# Shaping a nanobody against a CcdB family protein

A phenylalanine near the end of the target's last helix offers a broad aromatic surface, with leucines and an aspartate close by. The target is a CcdB family protein from Nevskia, and the binder is a nanobody.

Target sequence: MAQFRVYQNPRVAGRERIPFVLDVQSDVVELLPTRLVIPLVRDRLFPSRRIPRLNPGFSIKGHSVVLSPAEMGAVAASALVDPLADLSAQRTDIIAALDLLFTGI

Starting nanobody: QVKLEESGGGLVQAGRSLRLSCAASEHLLRLLGMGWFRQAPGKERESVAVIIIVVDHKSYADSVKGRFTISRDNAKKTLYLQMNSLKPEDTAVYYCAAKEIGSLDGLSWGQGTQVTVSS

Co-folded model of the target and the binder:
Amino acid sequence: MAQFRVYQNPRVAGRERIPFVLDVQSDVVELLPTRLVIPLVRDRLFPSRRIPRLNPGFSIKGHSVVLSPAEMGAVAASALVDPLADLSAQRTDIIAALDLLFTGI
Amino acid sequence: QVKLEESGGGLVQAGRSLRLSCAASEHLLRLLGMGWFRQAPGKERESVAVIIIVVDHKSYADSVKGRFTISRDNAKKTLYLQMNSLKPEDTAVYYCAAKEIGSLDGLSWGQGTQVTVSS
């Protein structure tokens, strides 16, 4: 379990819209029983008001998905098993999206 | 709706240091982020320093890089701004701001603390 790893959405009911979640929990708080995750929403099922800097896109296991920071939430750390991808190389885009959510542009 | 209270402002000579504090009513880990903003008379409010708590990422305005340091103490629910090598151009009302995780509203703001840097 590490920051910027992608996992299958642990909630089975919802995987059609949200196939994956991105772990954004900082390593300095890694020992907590929960992880803060951001949904990766199927591109075709994302609302038409996508803002590219707020909702950057990725390809995960052949699926086109977009980050949805406004839907961020906590999941049990034990529910995040078998990482599917690593988005550490895209951390600048992910952090920029969170900065934009904070400022409210 | 987090409540924020700034303190530590005052009159200080150029080249000296000042430390601002912002007490929050919520545990900081419930916040997406916190930041310091400032507004000089007749100017727009501007971002000074921000911490995105969930990813532990700090950012600074170019005008304060290397002089100002943002930090936090989770146990005390407090955000700090250490301001070194102060210049008259740093004179402003400094505001603490925060956004709760999952909030659809804008930033929550403190009432501000005046910093005046004399030459």

Every structure and binding effect here is a computed estimate that only experiments could confirm. Numbering runs sequentially along each chain, without an antibody scheme. Swaps are always in the binder, and each mutant is built from and compared with the current lead, initially the starting design.

## Gly33 to Asp, Asp56 to Glu

Problem: What happens with a new acid in CDR1 and a longer one in CDR2?

Solution: Predicted binding is much weaker, and the mutant cannot be placed reliably. Gly33 grazes target Phe102 and Asp56 rests on target Val28. A charge beside the aromatic ring may be costly, but neither swap is isolated.

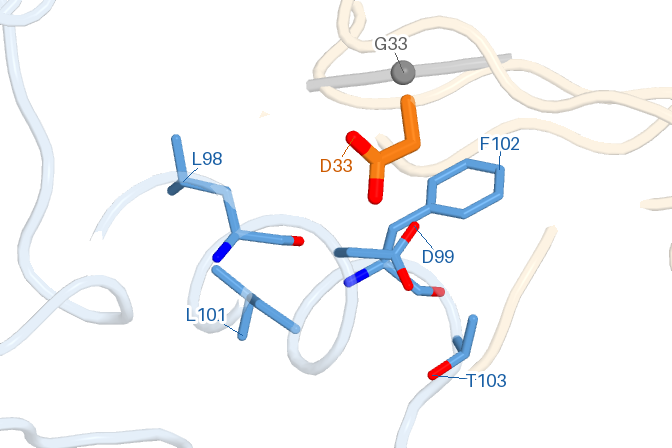
Gly33 to Asp, overlaid on the lead's pose near target Asp99 and Phe102, with the old residue gray, the new orange and the target blue. These views use one predicted model apiece and draw its polar contacts as dashes; a bond that most other predictions lack is treated as absent in the text.

## Val50 to Leu, Lys99 to Tyr, Leu107 to Asn

Problem: All three positions touch target Phe102; how does changing them together fare?

Solution: The modelled interaction gets weaker. Leu50 adds target Thr103, Tyr99 keeps the lysine's partners, and Asn107 hydrogen-bonds to the Phe102 backbone. However, binder Leu32 and Phe37 lose Phe102, and Val54 loses target Met72, which may outweigh the gains.

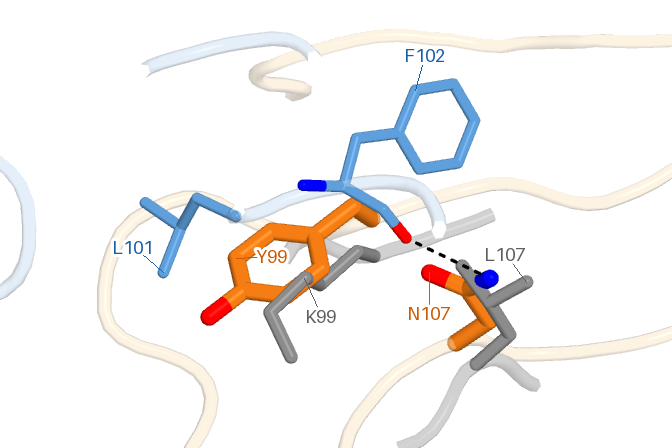
Lys99 to Tyr and Leu107 to Asn beside target Leu101 and Phe102.

## Met34 to Phe, Lys99 to Ile, Ile101 to Leu

Problem: How does this hydrophobic trio in CDR1 and CDR3 perform?

Solution: Predicted affinity decreases sharply, leaving no dependable pose. In the lead, Met34 skims target Phe102, Lys99 lies against target Leu101 and Phe102, and Ile101 meets target Leu36. Greasiness alone is apparently insufficient here.

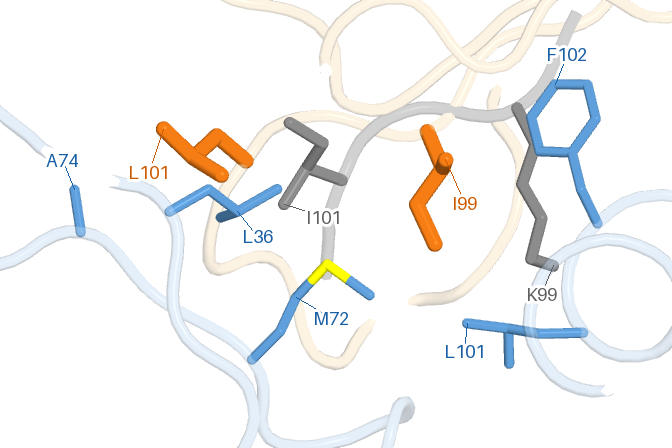
Lys99 to Ile and Ile101 to Leu near target Leu36, Leu101 and Phe102.

## Met34 to Ser, Val54 to Phe, His57 to Val

Problem: What follows from shrinking two side chains and enlarging another?

Solution: The combination is predicted to be severely damaging, with the complex uncertain. Val54 normally fits against target Leu36 and Met72, and His57 against target Ile95. Phenylalanine may crowd the valine's site, while serine may underfill the nanobody's core.

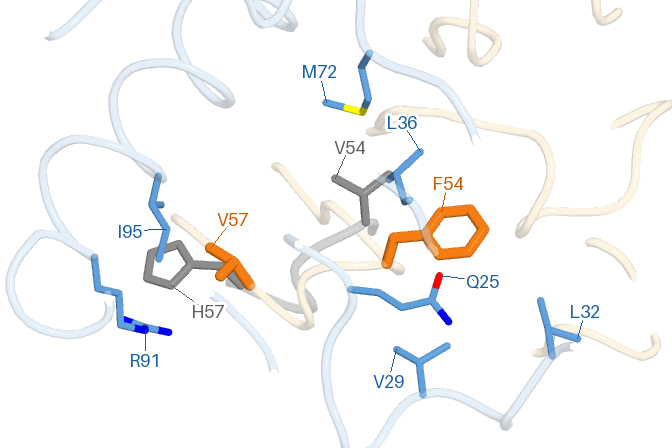
Val54 to Phe and His57 to Val near target Leu36, Met72 and Ile95.

## Ile52 to Arg, Val55 to Trp

Problem: What do larger side chains do in CDR2?

Solution: Predicted binding is far weaker, and no convincing arrangement emerges. Ile52 covers target Leu98, Asp99 and Phe102, while Val55 contacts target Val24 and Leu98. This largely nonpolar patch may lack room for the extra bulk.

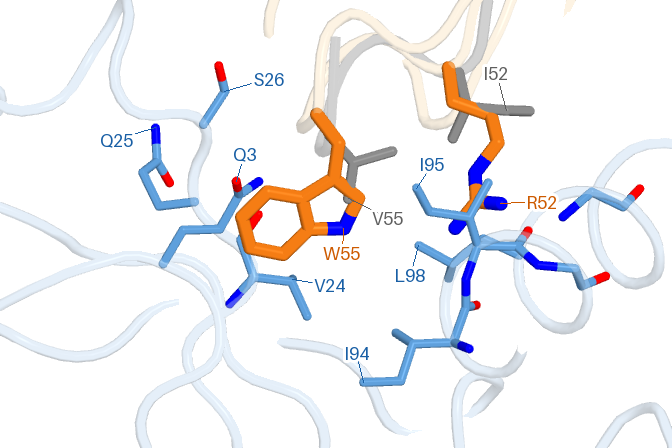
Ile52 to Arg and Val55 to Trp, overlaid on the lead's pose near target Val24, Leu98 and Asp99.

## Leu32 to Ile, Val55 to Ile

Problem: How do two conservative swaps compare with the lead?

Solution: Predicted affinity decreases. Binder position 32 trades target Leu101 and Phe102 for Met72. Ile55 adds target Ile95, but Ile52 loses target Asp99. Isoleucine's earlier branching may keep position 32 from reaching the helix.

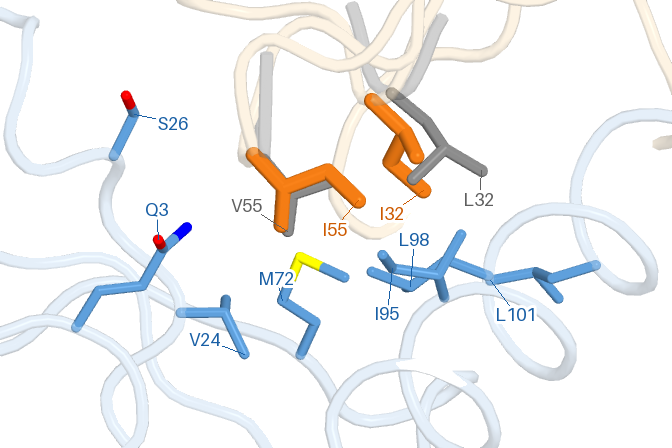
Leu32 to Ile and Val55 to Ile near target Met72, Ile95 and Leu101.

## Lys99 to Tyr

Problem: What does this CDR3 swap do alone?

Solution: The modelled interaction gets much weaker, with no trustworthy pose. Lysine's flexible chain lies against target Leu101 and Phe102. Tyrosine made those contacts in the earlier triple mutant, so its fit may depend on its neighbors.

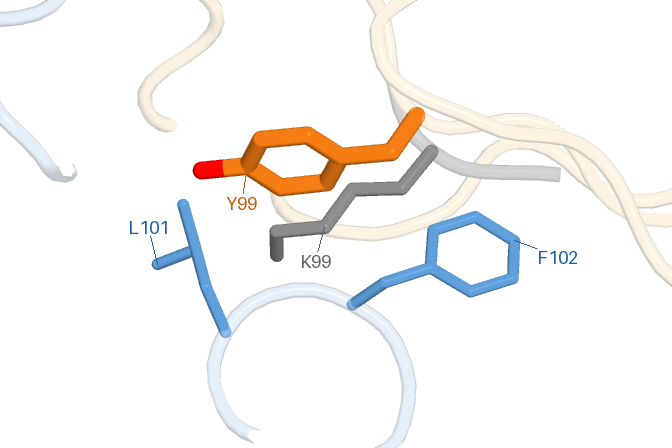
Lys99 to Tyr beside target Leu101 and Phe102.

## Val54 to Thr

Problem: What is the effect of replacing one methyl with a hydroxyl?

Solution: Predicted binding is weaker. Thr54 retains the backbone-to-backbone hydrogen bond with target Ser26 and the contact with Leu36, but loses Met72. These nonpolar partners probably suit valine better.

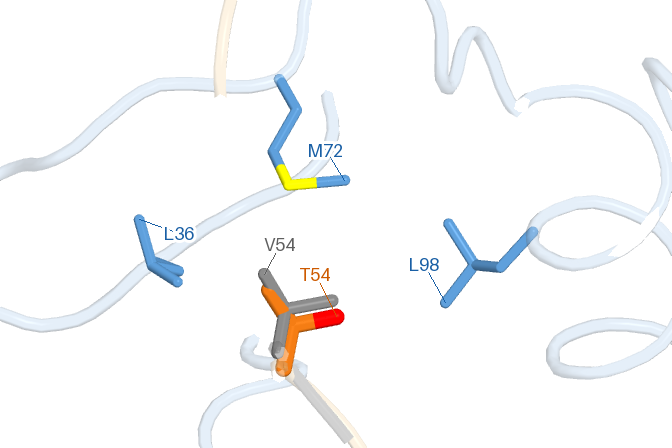
Val54 to Thr near target Leu36, Met72 and Leu98.

## Gly35 to Arg, Ile101 to Val, Leu107 to Pro

Problem: How does an added arginine fare alongside two CDR3 swaps?

Solution: Predicted affinity decreases steeply, and the docking is unresolved. Gly35 brushes target Phe102, Leu107 presses against it, and Ile101 reaches target Leu36. Arginine could obstruct the ring, or proline could distort the loop.

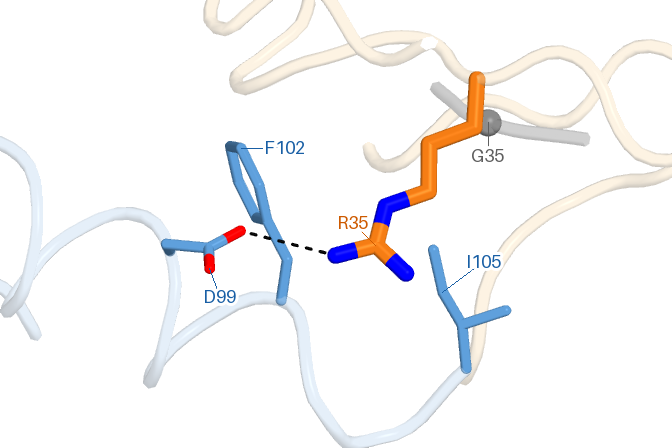
Gly35 to Arg near target Asp99, Phe102 and Ile105.

## Leu29 to Asp, Ser59 to Thr, Leu107 to Lys

Problem: What results from one polar swap in each CDR?

Solution: Predicted binding is stronger, and this mutant becomes the current lead. Binder Leu29 had only grazed the target; Asp29 contacts target Val29 and Leu31 and hydrogen-bonds to the Glu30 backbone. Lys107 still lies on target Phe102 and adds a hydrogen bond to its backbone. Thr59, like serine, scarcely reaches target Asp99, while Val55 gains target Ile95. No single swap can take the credit.

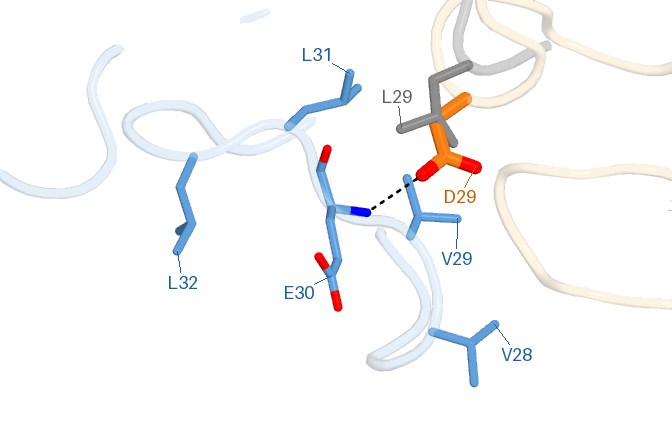
Leu29 to Asp beside target Val29, Glu30 and Leu31.

## Gly35 to Arg, Ile52 to Val, Leu104 to Trp

Problem: What happens when two residues grow and one shortens?

Solution: These swaps are predicted to be highly damaging, and no pose is credible. Gly35 and Leu104 only skim target Phe102 and Ala70, respectively, but light contact need not mean spare room. Valine could also loosen position 52's packing on the helix.

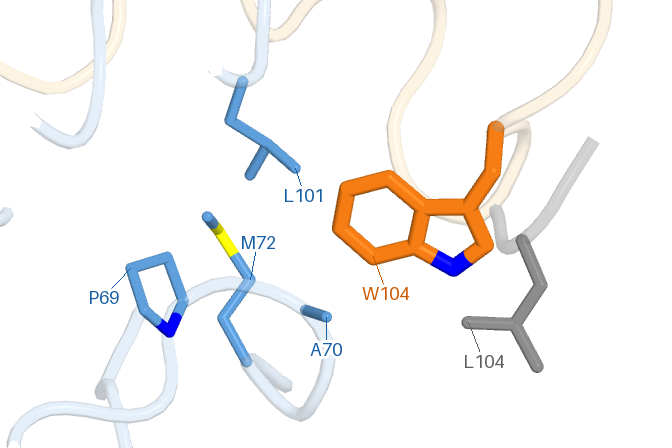
Leu104 to Trp near target Pro69, Ala70 and Met72.

## Asp29 to Phe, Lys99 to Ile, Lys107 to Leu

Problem: How do three hydrophobic residues compare with three charged ones?

Solution: The modelled interaction gets far weaker, and the binder's position is uncertain. The new side chains cannot form the hydrogen bonds that Asp29 and Lys107 make to the target backbone. Isoleucine may also cover target Leu101 and Phe102 poorly.

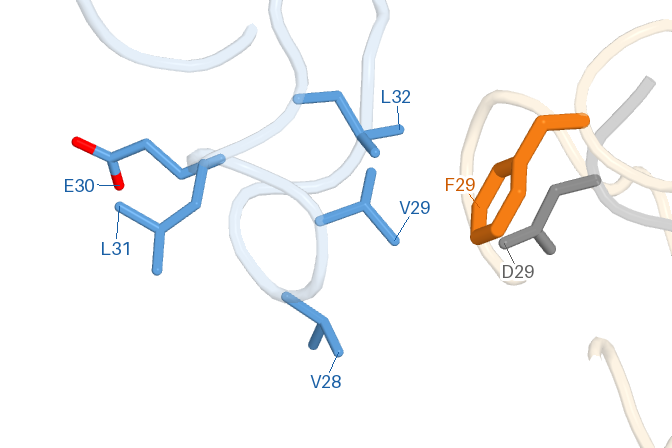
Asp29 to Phe beside target Val29, Glu30 and Leu31.

## Asp29 to Glu

Problem: What does one extra methylene do here?

Solution: Predicted affinity decreases. Aspartate engages target Val29, Glu30 and Leu31, whereas glutamate holds no lasting contact. With the charge unchanged, length seems to matter.

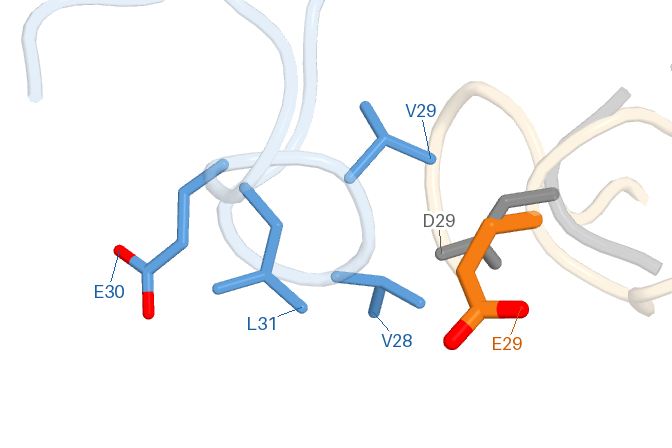
Asp29 to Glu beside target Val29, Glu30 and Leu31.

## Lys107 to Phe

Problem: How does an aromatic ring fare next to target Phe102?

Solution: Predicted binding is much weaker, without a reliable complex. Lysine offers both a carbon chain for packing and an amine for the Phe102 backbone. Phenylalanine lacks that donor and may be too broad.

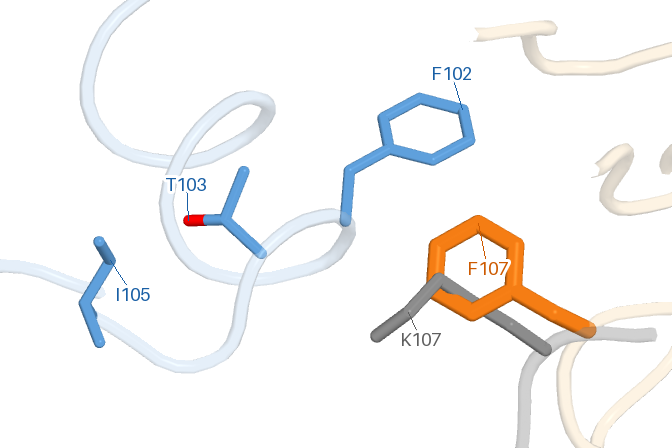
Lys107 to Phe near target Phe102, Thr103 and Ile105.

## Gly35 to Ile

Problem: What does a hydrophobic side chain do in place of this glycine?

Solution: The swap is predicted to be very damaging, and the pose becomes doubtful. Glycine only brushes target Phe102. Since both Arg35 mutants also fare badly, its small size probably leaves space for the ring.

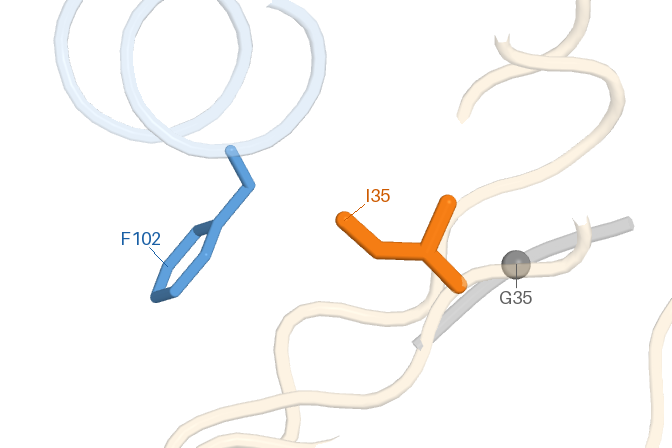
Gly35 to Ile beside target Phe102.

## Leu32 to Met, Lys99 to Tyr

Problem: How does the tyrosine behave when paired with a CDR1 methionine?

Solution: The modelled interaction gets stronger, and both swaps join the current lead. Met32 keeps leucine's contacts with target Met72, Leu101 and Phe102, and Tyr99 keeps the latter two, so the contacts do not explain the gain. Flexible methionine may accommodate the tyrosine, though the lead has also changed since tyrosine was tried alone.

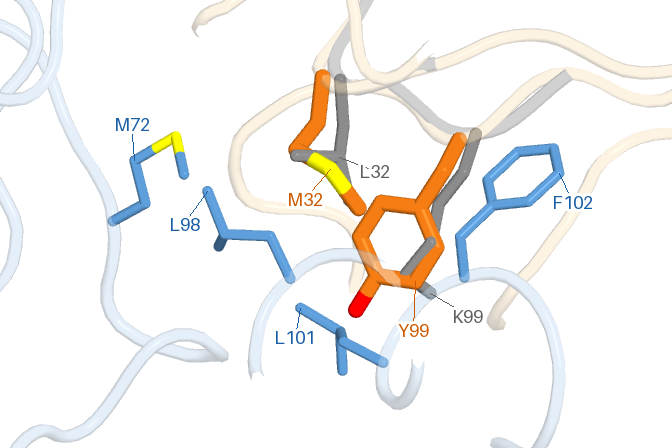
Leu32 to Met and Lys99 to Tyr near target Met72, Leu101 and Phe102.

## Thr59 to Arg

Problem: What does a long, positive side chain do at this CDR2 position?

Solution: Predicted affinity increases, and Arg59 is carried forward. Threonine hardly reaches target Asp99, while arginine lies against it and forms a salt bridge, the likely source of the gain. Binder Phe37 also picks up target Thr103.

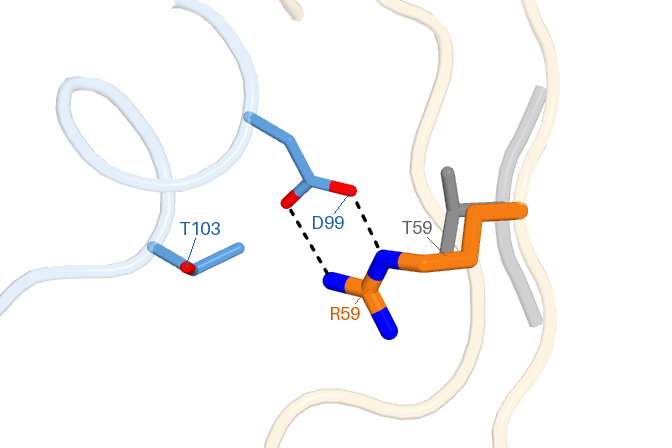
Thr59 to Arg near target Asp99 and Thr103.

## Ala98 to Met

Problem: What comes of a larger residue at the base of CDR3?

Solution: Predicted binding is far weaker. Like alanine, Met98 only grazes target Phe102. Binder Val50 gains target Thr103 and Val54 gains a hydrogen bond to target Gln3, but Met32 loses Leu101 and Phe102, and Phe37 loses Phe102. The bulk seems to disturb packing around the ring.

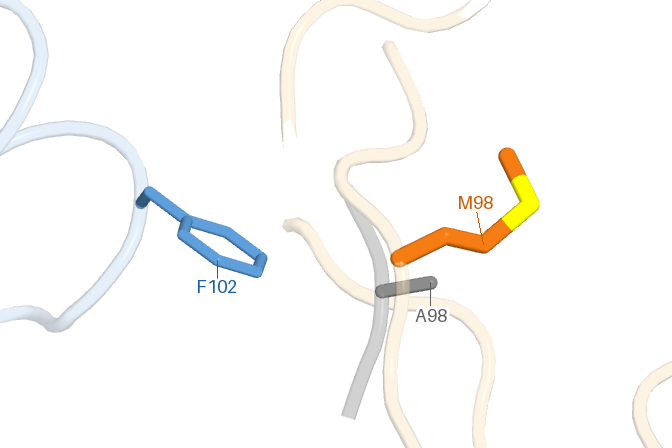
Ala98 to Met near target Phe102.

## What this target wants

The best design is the Thr59 to Arg mutant, which differs from the start at Asp29, Met32, Arg59, Tyr99 and Lys107. Its predicted binding is much stronger than the starting design's, and its interface is modelled with confidence.

Final nanobody: QVKLEESGGGLVQAGRSLRLSCAASEHLDRLMGMGWFRQAPGKERESVAVIIIVVDHKRYADSVKGRFTISRDNAKKTLYLQMNSLKPEDTAVYYCAAYEIGSLDGKSWGQGTQVTVSS

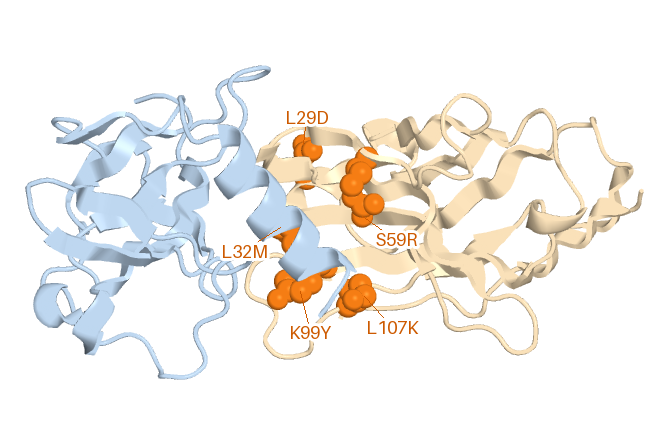
The final complex, with the target pale blue, the binder pale orange and side chains that differ from the start as orange spheres.

The predictions favor enclosing target Phe102 with binder Met32, Phe37, Val50, Ile52, Ala97, Tyr99 and Lys107, with tyrosine favored only in the company of the other retained swaps. In CDR2, compact hydrophobic residues suit target Leu36, Met72, Ile95 and Leu98, and Val54 also bonds to the Ser26 backbone. Binder Ile101 helps cover Leu36 and Met72.

Polar groups are favored where they have a partner: Arg59 at target Asp99, and Lys107 at the Phe102 backbone. Aspartate is preferred to glutamate at binder position 29, although it is not among the final model's main contacts.

The predictions disfavor enlarging binder Gly35 or Ala98, placing threonine at 54 or phenylalanine at 107, and gaining peripheral contacts at the expense of packing around target Phe102.